# Single-residue changes to a helical minibinder against TsaE

A phenylalanine on a strand near the N terminus was the most distinctive residue of the target site, offering a binder both an aromatic ring and backbone groups free to form hydrogen bonds. The target was the tRNA threonylcarbamoyladenosine biosynthesis protein TsaE from a Gammaproteobacteria bacterium, and the binder was a 67-residue design with two helices. All structures and outcomes described here were computed, and none was measured by experiment.

Target sequence: MSDLQLFLRDEAHTLAFGELLALAMCTNGSFTIKSDYLKNPEDVKILGGIIYLNGGLGAGKTTLTRGVMRGFGYEGAVKSPTYTIIEPYEFQKSQIYHFDLYRLAHAEEVEYLGAENYFLSENLCLIEWAEKGKGSIPSPDLVVNLSEQGEGRLIQCQDHSDKGLKIIQRIREKGRNL

Starting binder sequence: MMSDAEIAAERRKLFDAHEAAVRELNEFQRNRGDSPEDDEREEELFAEVEQRSDDLFGFLIRQRSAQ

A model of the two together, with the target as the first chain:
Amino acid sequence: MSDLQLFLRDEAHTLAFGELLALAMCTNGSFTIKSDYLKNPEDVKILGGIIYLNGGLGAGKTTLTRGVMRGFGYEGAVKSPTYTIIEPYEFQKSQIYHFDLYRLAHAEEVEYLGAENYFLSENLCLIEWAEKGKGSIPSPDLVVNLSEQGEGRLIQCQDHSDKGLKIIQRIREKGRNL
Amino acid sequence: MMSDAEIAAERRKLFDAHEAAVRELNEFQRNRGDSPEDDEREEELFAEVEQRSDDLFGFLIRQRSAQ
């Protein structure tokens, strides 16, 4: 397994890493990505996958998600969907779902919300508090752990599938096709 | 003014240095004892991590602002 570990000093670093992750999701090797934003890319496809975001309250999970959405060109507010559980973000050719399972009483509530349609291979699912959904959500492709280190955060990305490994490899190789 | 190839090369260099520093710190933290010498070594490794993090993300953030 390929393990990626980085240190994020502050919110700006966490946002920047989220944007890097968004760029790593883009699979169109022949399309030029001119900036850290992807706006209305008709030919750009995403790798997709199930990504667990682990860490305590205030660890930066939602800030990381905001960085991802910013990387896809989303300009609106990004807040954890603590009460709505699932927040969809729709782009021309990609669907991204942000989950916050903190308030689940029972894992099967995820199934009740029709979550099977969100877990399609072409969709990106960013899941906070994934342990609350155990048994009712898929195994992850990638697990992202955020933990305190000094005044910042240690981020650890662990692959749990071939897709997860590909995501890590692409994070390291970002810019090779600029 | 850097070319696209030079930007990518610099990013890779900074990324690799940062990841290596974090790996070294984490390996030390797992294997250290309780001595004052180990406290001092950990501080040195963490300072390196902080610097490599600032180098990488400072570069990435500056590149975004130049657009």
């Amino acid at each position: 397994m390929s393990d990626l570990q980085l240190f994020l000093r502050d919110e700006a670093h966490t946002l920047a890493f989220g944007e890097l992750l968004a760029l790593a999701m883009c699979t169109n090797g022949s399309f030029t990505i001119k900036s850290d934003y992807l706006k209305n890319p008709e030919d750009v496809k995403i790798l997709g996958g199930i990504i667990y975001l682990n860490g305590g309250l205030g660890a930066g999970k939602t800030t990381l998600t905001r960085g991802v959405m910013r990387g896809f060109g989303y300009e609106g507010a990004v807040k954890s969907p603590t009460y709505t559980i699932i927040e969809p973000y729709e782009f021309q050719k990609s669907q991204i779902y942000h989950f916050d399972l903190y308030r689940l009483a029972h894992a099967e509530e995820v199934e009740y919300l029709g979550a099977e349609n969100y877990f399609l291979s072409e969709n990106l699912c960013l899941i906070e508090w994934a342990e609350k959904g155990k048994g009712s959500i898929p195994s992850p492709d990638l697990v992202v752990n955020l933990s305190e280190q000094g005044e910042g955060r240690l981020i650890q990305c662990q692959d749990h599938s071939d897709k997860g490994l590909k995501i890590i490899q692409r994070i390291r190789e970002k810019g090779r096709n600029l | 003014m850097m070319s696209d190839a030079e930007i990518a090369a610099e990013r890779r260099k900074l990324f690799d240095a940062h990841e290596a520093a974090v790996r070294e710190l984490n390996e030390f933290q797992r294997n250290r004892g309780d001595s004052p010498e180990d406290d001092e070594r950990e501080e040195e490794l963490f300072a390196e991590v902080e610097q490599r993090s600032d180098d990488l993300f400072g570069f990435l953030i500056r590149q975004r602002s130049a657009q």

In the starting model, binder H18 on the first helix and S53 on the second were hydrogen-bonded to the backbone of that phenylalanine, target F7, while binder F46 and V49 also lay against it. Salt bridges joined the binder to target R9, E19 and R172. Each trial made one change to the template, meaning the best design at that point, and was judged against it.

## Trial 1: F57I

Applied to the starting design, F57I was predicted to be strongly detrimental to binding. Binder F57, on the second helix, had rested among target L8, H13, A16 and F17, a largely nonpolar patch between the strand and a helix. The isoleucine variant could not be placed reliably on the target, so its contacts were unknown. A smaller, β-branched side chain plausibly could not fill the space the ring had occupied. The starting design remained the template.

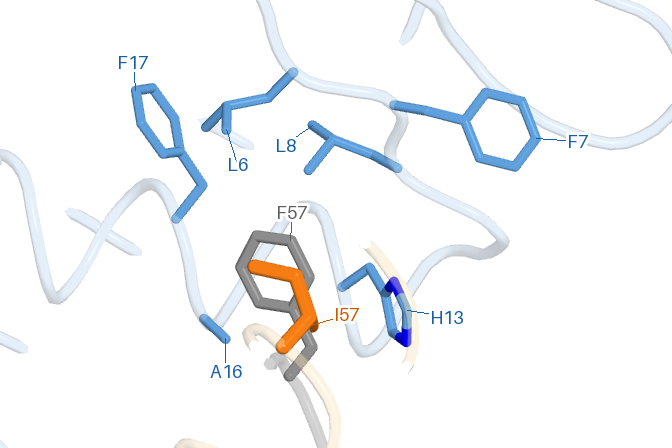
F57I beside target L6, F7, L8, H13, A16 and F17, with the old side chain in gray, the new one in orange and target residues in blue. In every panel, a dashed line is a polar contact in that particular model; the discussion ignores those that don't recur across predictions.

## Trial 2: L25R

The model output for L25R indicated impaired binding. Binder L25, on the first helix, only grazed target Q149, and arginine did no more. Far away, binder Q67 lost its contact with target S35. These contacts did not clearly explain the decline, although a long, charged side chain with no salt-bridge partner may have carried a cost. Leucine was retained.

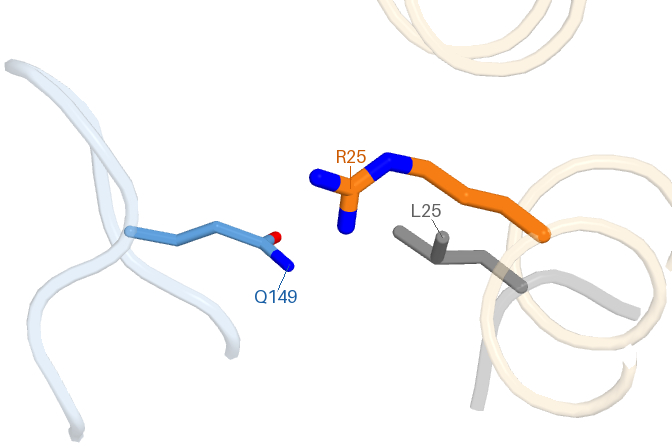
L25R shown with target Q149.

## Trial 3: D54Y

When D54Y was introduced, the computed verdict for binding was impairment. Binder D54, on the second helix, had lain against target R9 and formed a salt bridge with it. Tyrosine stayed in contact with the arginine but could not pair with its charge, while binder V22 gained a contact with target F7. Exchanging a compact polar partner for a bulky ring that made no polar bond probably suited R9 poorly. The change was discarded.

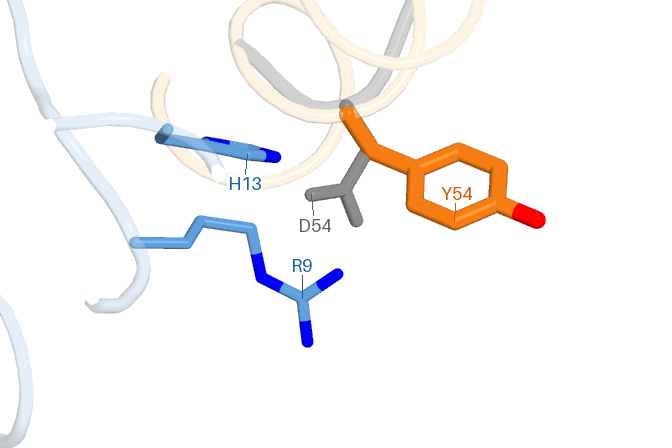
D54Y shown with target R9 and H13.

## Trial 4: V49I

The prediction for V49I read as a probable loss in affinity. Valine and isoleucine both touched target F7 from the second helix. Elsewhere, binder R11, R12 and F15 gained contacts with target L178, R176 and G175, respectively, while binder F15 parted from target I171 and binder Q67 from target S35. The added carbon may have crowded F7 and shifted the binder, but the contacts alone did not establish a cause. The template kept valine.

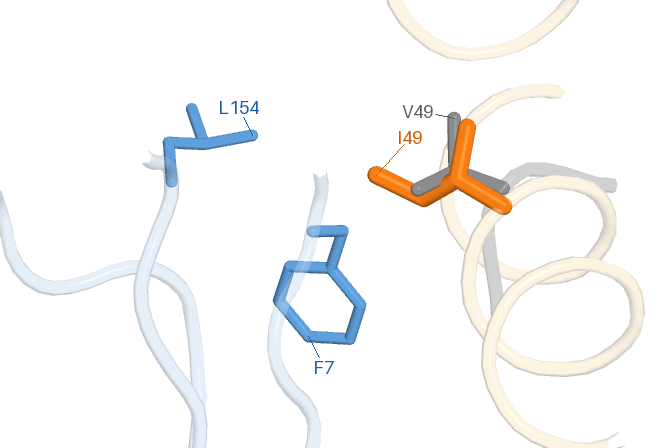
V49I shown with target F7 and L154.

## Trial 5: R11L

Predicted affinity for the target improved after R11L. Binder R11, on the first helix, had held its positive charge near that of target K174. Leucine removed this pairing and settled against L178, the last residue of the target. Binder I61 also gained a contact with target A12, and binder Q67 lost its contact with target S35. Relief of repulsion and the new nonpolar contact may both have contributed. R11L was carried forward into the template.

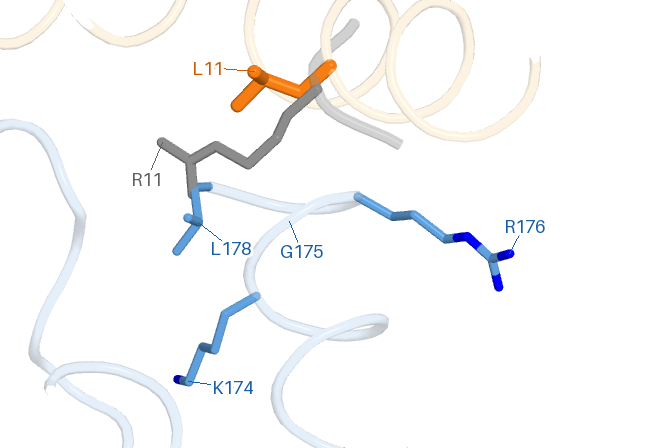
R11L shown with target K174, G175, R176 and L178.

## Trial 6: F46L

With F46L, the design ranked alongside the template in predicted binding. Binder F46, on the second helix, had spanned target F7 and Q149, whereas leucine reached only Q149. A hydrogen bond also appeared between binder Q29 and target Q149. The ring's contact with F7 therefore seemed either dispensable or compensated. With no clear gain, the template kept phenylalanine.

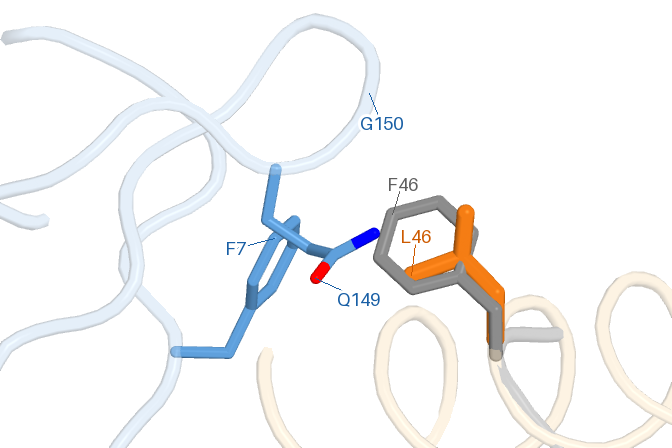
F46L shown with target F7, Q149 and G150.

## Trial 7: A8Q

A8Q was predicted to be neutral for binding. Binder A8, early in the first helix, had made only glancing contact with target R176 and L178. Glutamine extended to target N177 and hydrogen-bonded to its backbone. Elsewhere, binder Q29 bonded to target Q149, while binder R23 came near the like charge of target R172. A hydrogen bond to a terminal loop may have offered little over one to water. The change was not adopted.

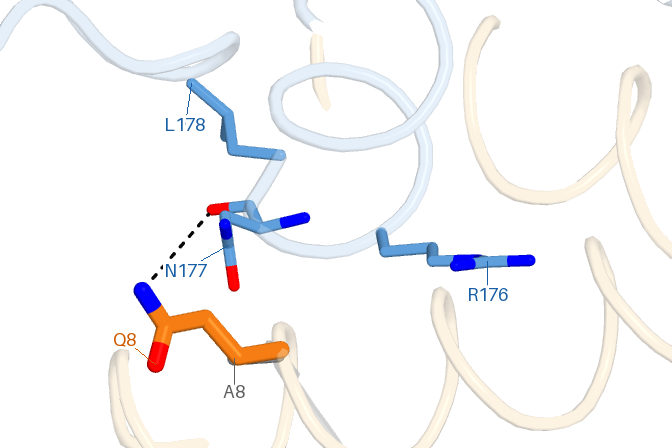
A8Q shown with target R176, N177 and L178.

## Trial 8: F57W

For F57W, the model returned improved binding. Tryptophan preserved the phenylalanine's contacts with target L8, H13, A16 and F17, reached further to L6 and L20, and formed a hydrogen bond with the backbone of target F7. The indole probably suited this patch because it combined a broader nonpolar face with an NH donor. Together with the isoleucine result, this suggested a preference for a large aromatic side chain.

The surrounding interface also adjusted. Binder V22 met target F7, binder Q29 bonded to target Q149, and binder R23 approached target R172, while binder S53 and D54 eased away from close packing with target F7 and R9, respectively. The template became R11L+F57W.

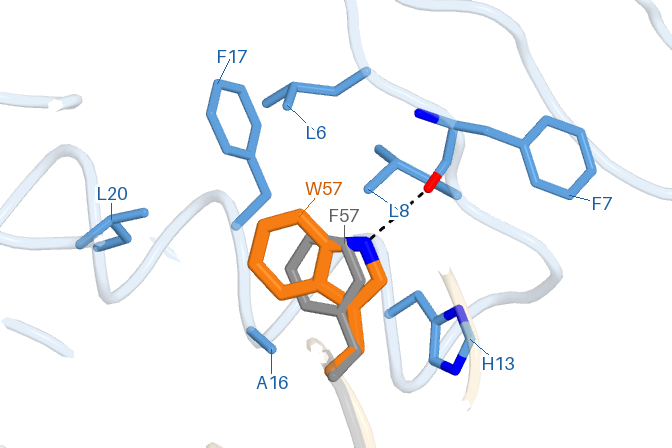
F57W shown with target L6, F7, L8, H13, A16, F17 and L20.

## Trial 9: R12T

On introducing R12T, the computed verdict for binding was no appreciable change. Binder R12, on the first helix, had lain along target R176 and hydrogen-bonded to target N177. Threonine still touched R176 and bonded to its backbone instead, and binder S53 regained close contact with target F7. One polar interaction appeared to have replaced another of similar value, and arginine stayed in the template.

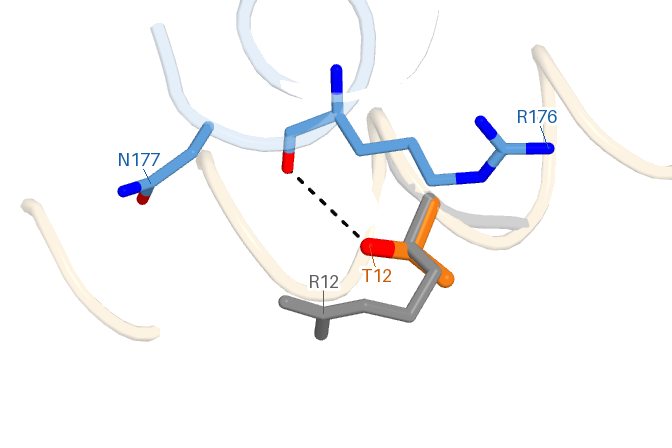
R12T shown with target R176 and N177.

## Trial 10: R64K

R64K probably made no real difference to modelled affinity. Binder R64, near the end of the second helix, had formed a salt bridge with target E19 and leaned on target Y37. Lysine kept the bridge but not the aromatic contact. Binder S53 drew closer to target F7, and binder F15 left target L6. Positive charge may have been the useful property, although no uncharged residue was tried here. The template was unchanged.

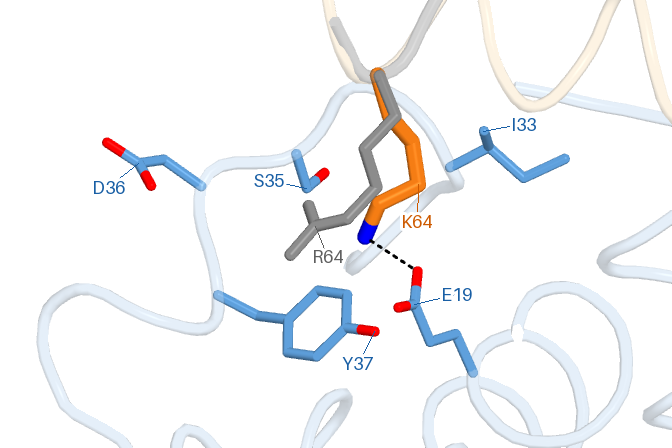
R64K shown with target E19, I33, S35, D36 and Y37.

## Trial 11: L11F

Computed affinity after L11F was essentially unchanged. In the current template, binder L11 contacted target I33 and R176, whereas phenylalanine met target L20 and K174. Binder I7 gained target I33, binder F15 exchanged target G175 and R176 for I171, and binder D4 lost its salt bridge with target K34. That two nonpolar residues fared alike with different partners suggested that the earlier gain had not depended on a precise fit. Leucine was kept.

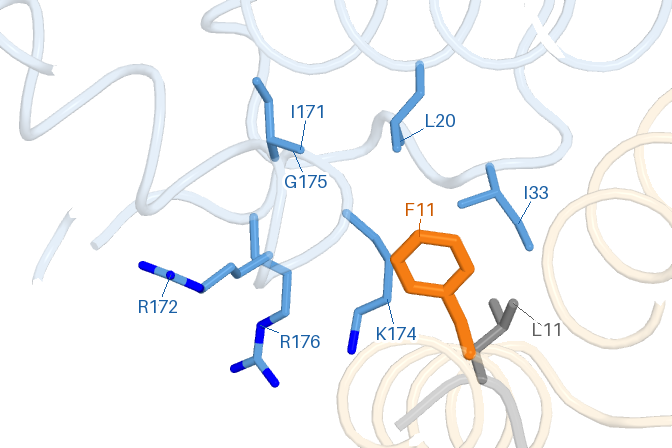
L11F shown with target L20, I33, I171, R172, K174, G175 and R176.

## Trial 12: S53N

With S53N, the design ranked far below the template in predicted binding. Binder S53 had hydrogen-bonded to the backbone of target F7 and to target H13. Asparagine kept both bonds and added close contacts with target F7 and R9, so no lost interaction accounted for the large decline. One possibility was that the larger amide fitted this central position only with strain or with a polar group left unsatisfied. Serine was retained.

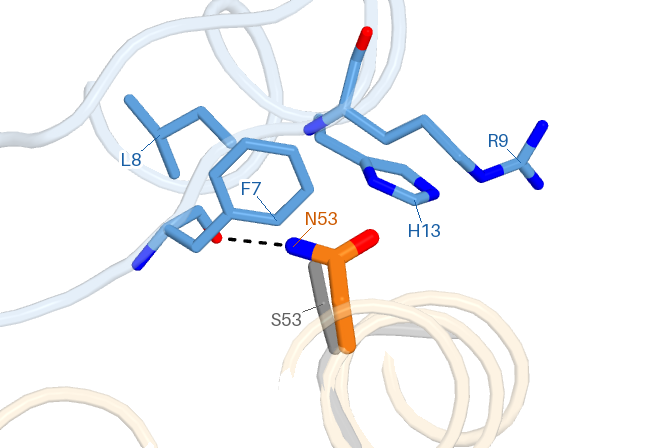
S53N shown with target F7, L8, R9 and H13.

## Trial 13: L56F

Applied to the template, L56F was predicted to benefit binding. Binder L56, on the second helix, had made no persistent contact with the target, but phenylalanine reached target G175. Glycine leaves the helix backbone exposed, and a flat ring may have covered that surface well. Binder S53 gained close contact with target F7 while losing its bond to target H13, and binder F15 and E19 lost contact with target L6 and L4, respectively. L56F joined the template.

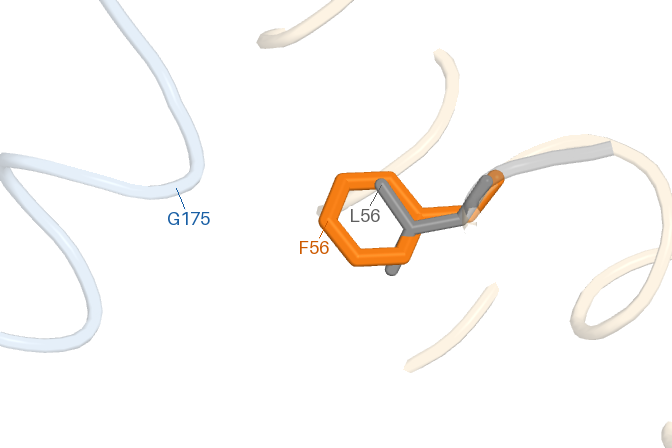
L56F shown with target G175.

## Trial 14: D54S

The model output for D54S showed binding largely unaltered. Serine replaced the aspartate's salt bridge and packing with a hydrogen bond to the same partner, target R9, and binder E50 also lost its bridge to that arginine. Charge pairing was thus apparently not essential here, and the earlier tyrosine had more likely suffered from its bulk or its lack of any polar bond. The template kept aspartate.

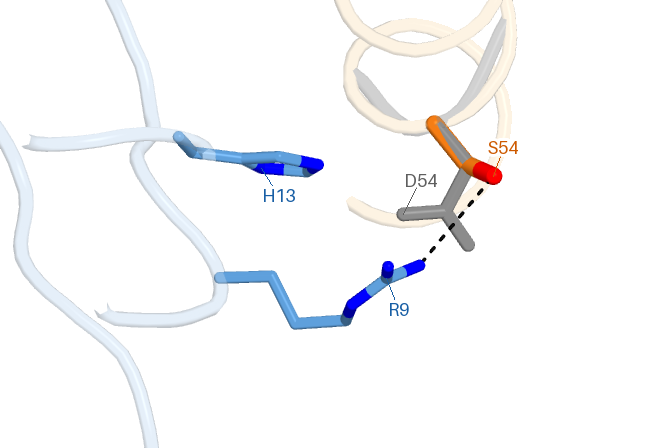
D54S shown with target R9 and H13.

## Trial 15: L25Y

With L25Y introduced, the predicted verdict for binding was no real change. Binder L25 had only brushed target Q149 and L154, whereas tyrosine lay against both and hydrogen-bonded to Q149. However, binder Q29 lost its own bond to Q149, and binder F46 lost contact with target G150. The gains and losses may have cancelled, whereas arginine at this position had gained nothing. The change was not carried forward.

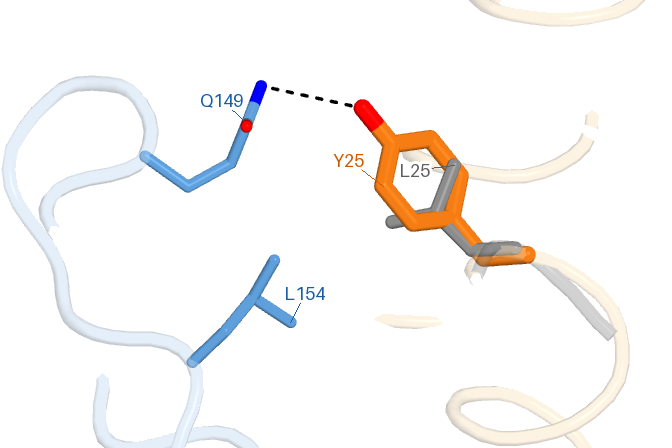
L25Y shown with target Q149 and L154.

## Trial 16: Q29K

The prediction for Q29K read as probably no real difference in affinity. Binder Q29, late in the first helix, had hydrogen-bonded to target Q149, and lysine did the same. The neutral amide of the target apparently accepted either long polar partner. Glutamine remained in place.

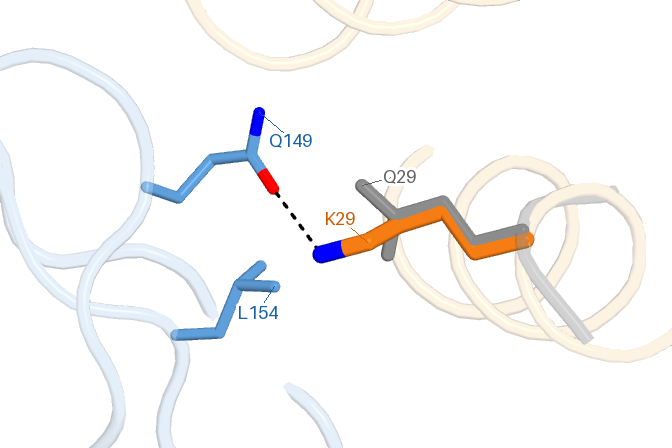
Q29K shown with target Q149 and L154.

## The resulting design

The best design overall was R11L+L56F+F57W. It ranked far above the starting design in predicted binding, and its interface was modelled with confidence.

Final binder sequence: MMSDAEIAAELRKLFDAHEAAVRELNEFQRNRGDSPEDDEREEELFAEVEQRSDDFWGFLIRQRSAQ

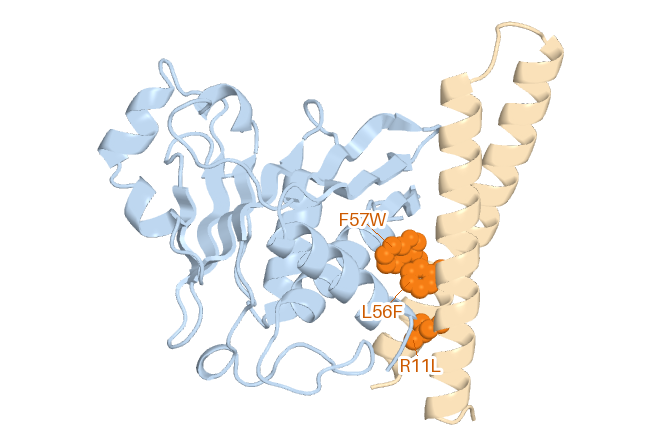
The whole final complex, with the target in pale blue, the binder in pale orange and the side chains of R11L+L56F+F57W as orange spheres.

## What the target wanted from a binder

The predictions favored an interface centered on target F7 and the neighboring helix, with binder positions 53 and 57 the most sensitive of those tried. Position 57 called for a large aromatic residue, preferably tryptophan, which in the final model contacted target L8, H13, A16 and F17 and bonded to the F7 backbone. Nearby, smaller residues fared better: serine over asparagine at 53, and valine over isoleucine at 49. Toward the target's C terminus, the predictions favored a nonpolar residue at binder position 11 and phenylalanine at 56.

Other binder positions were more tolerant, accepting aspartate or serine at 54, either arginine or lysine at 64, and glutamine or lysine at 29, while new hydrogen bonds from 8 and 25 brought no clear gain. Binder F15, H18, E19, V22 and N26 contacted the target in both the starting and final models but were never varied. The predictions argued most strongly against isoleucine at 57 and asparagine at 53, and also against added bulk at 49, tyrosine at 54, and arginine at 25 or at 11, near target K174.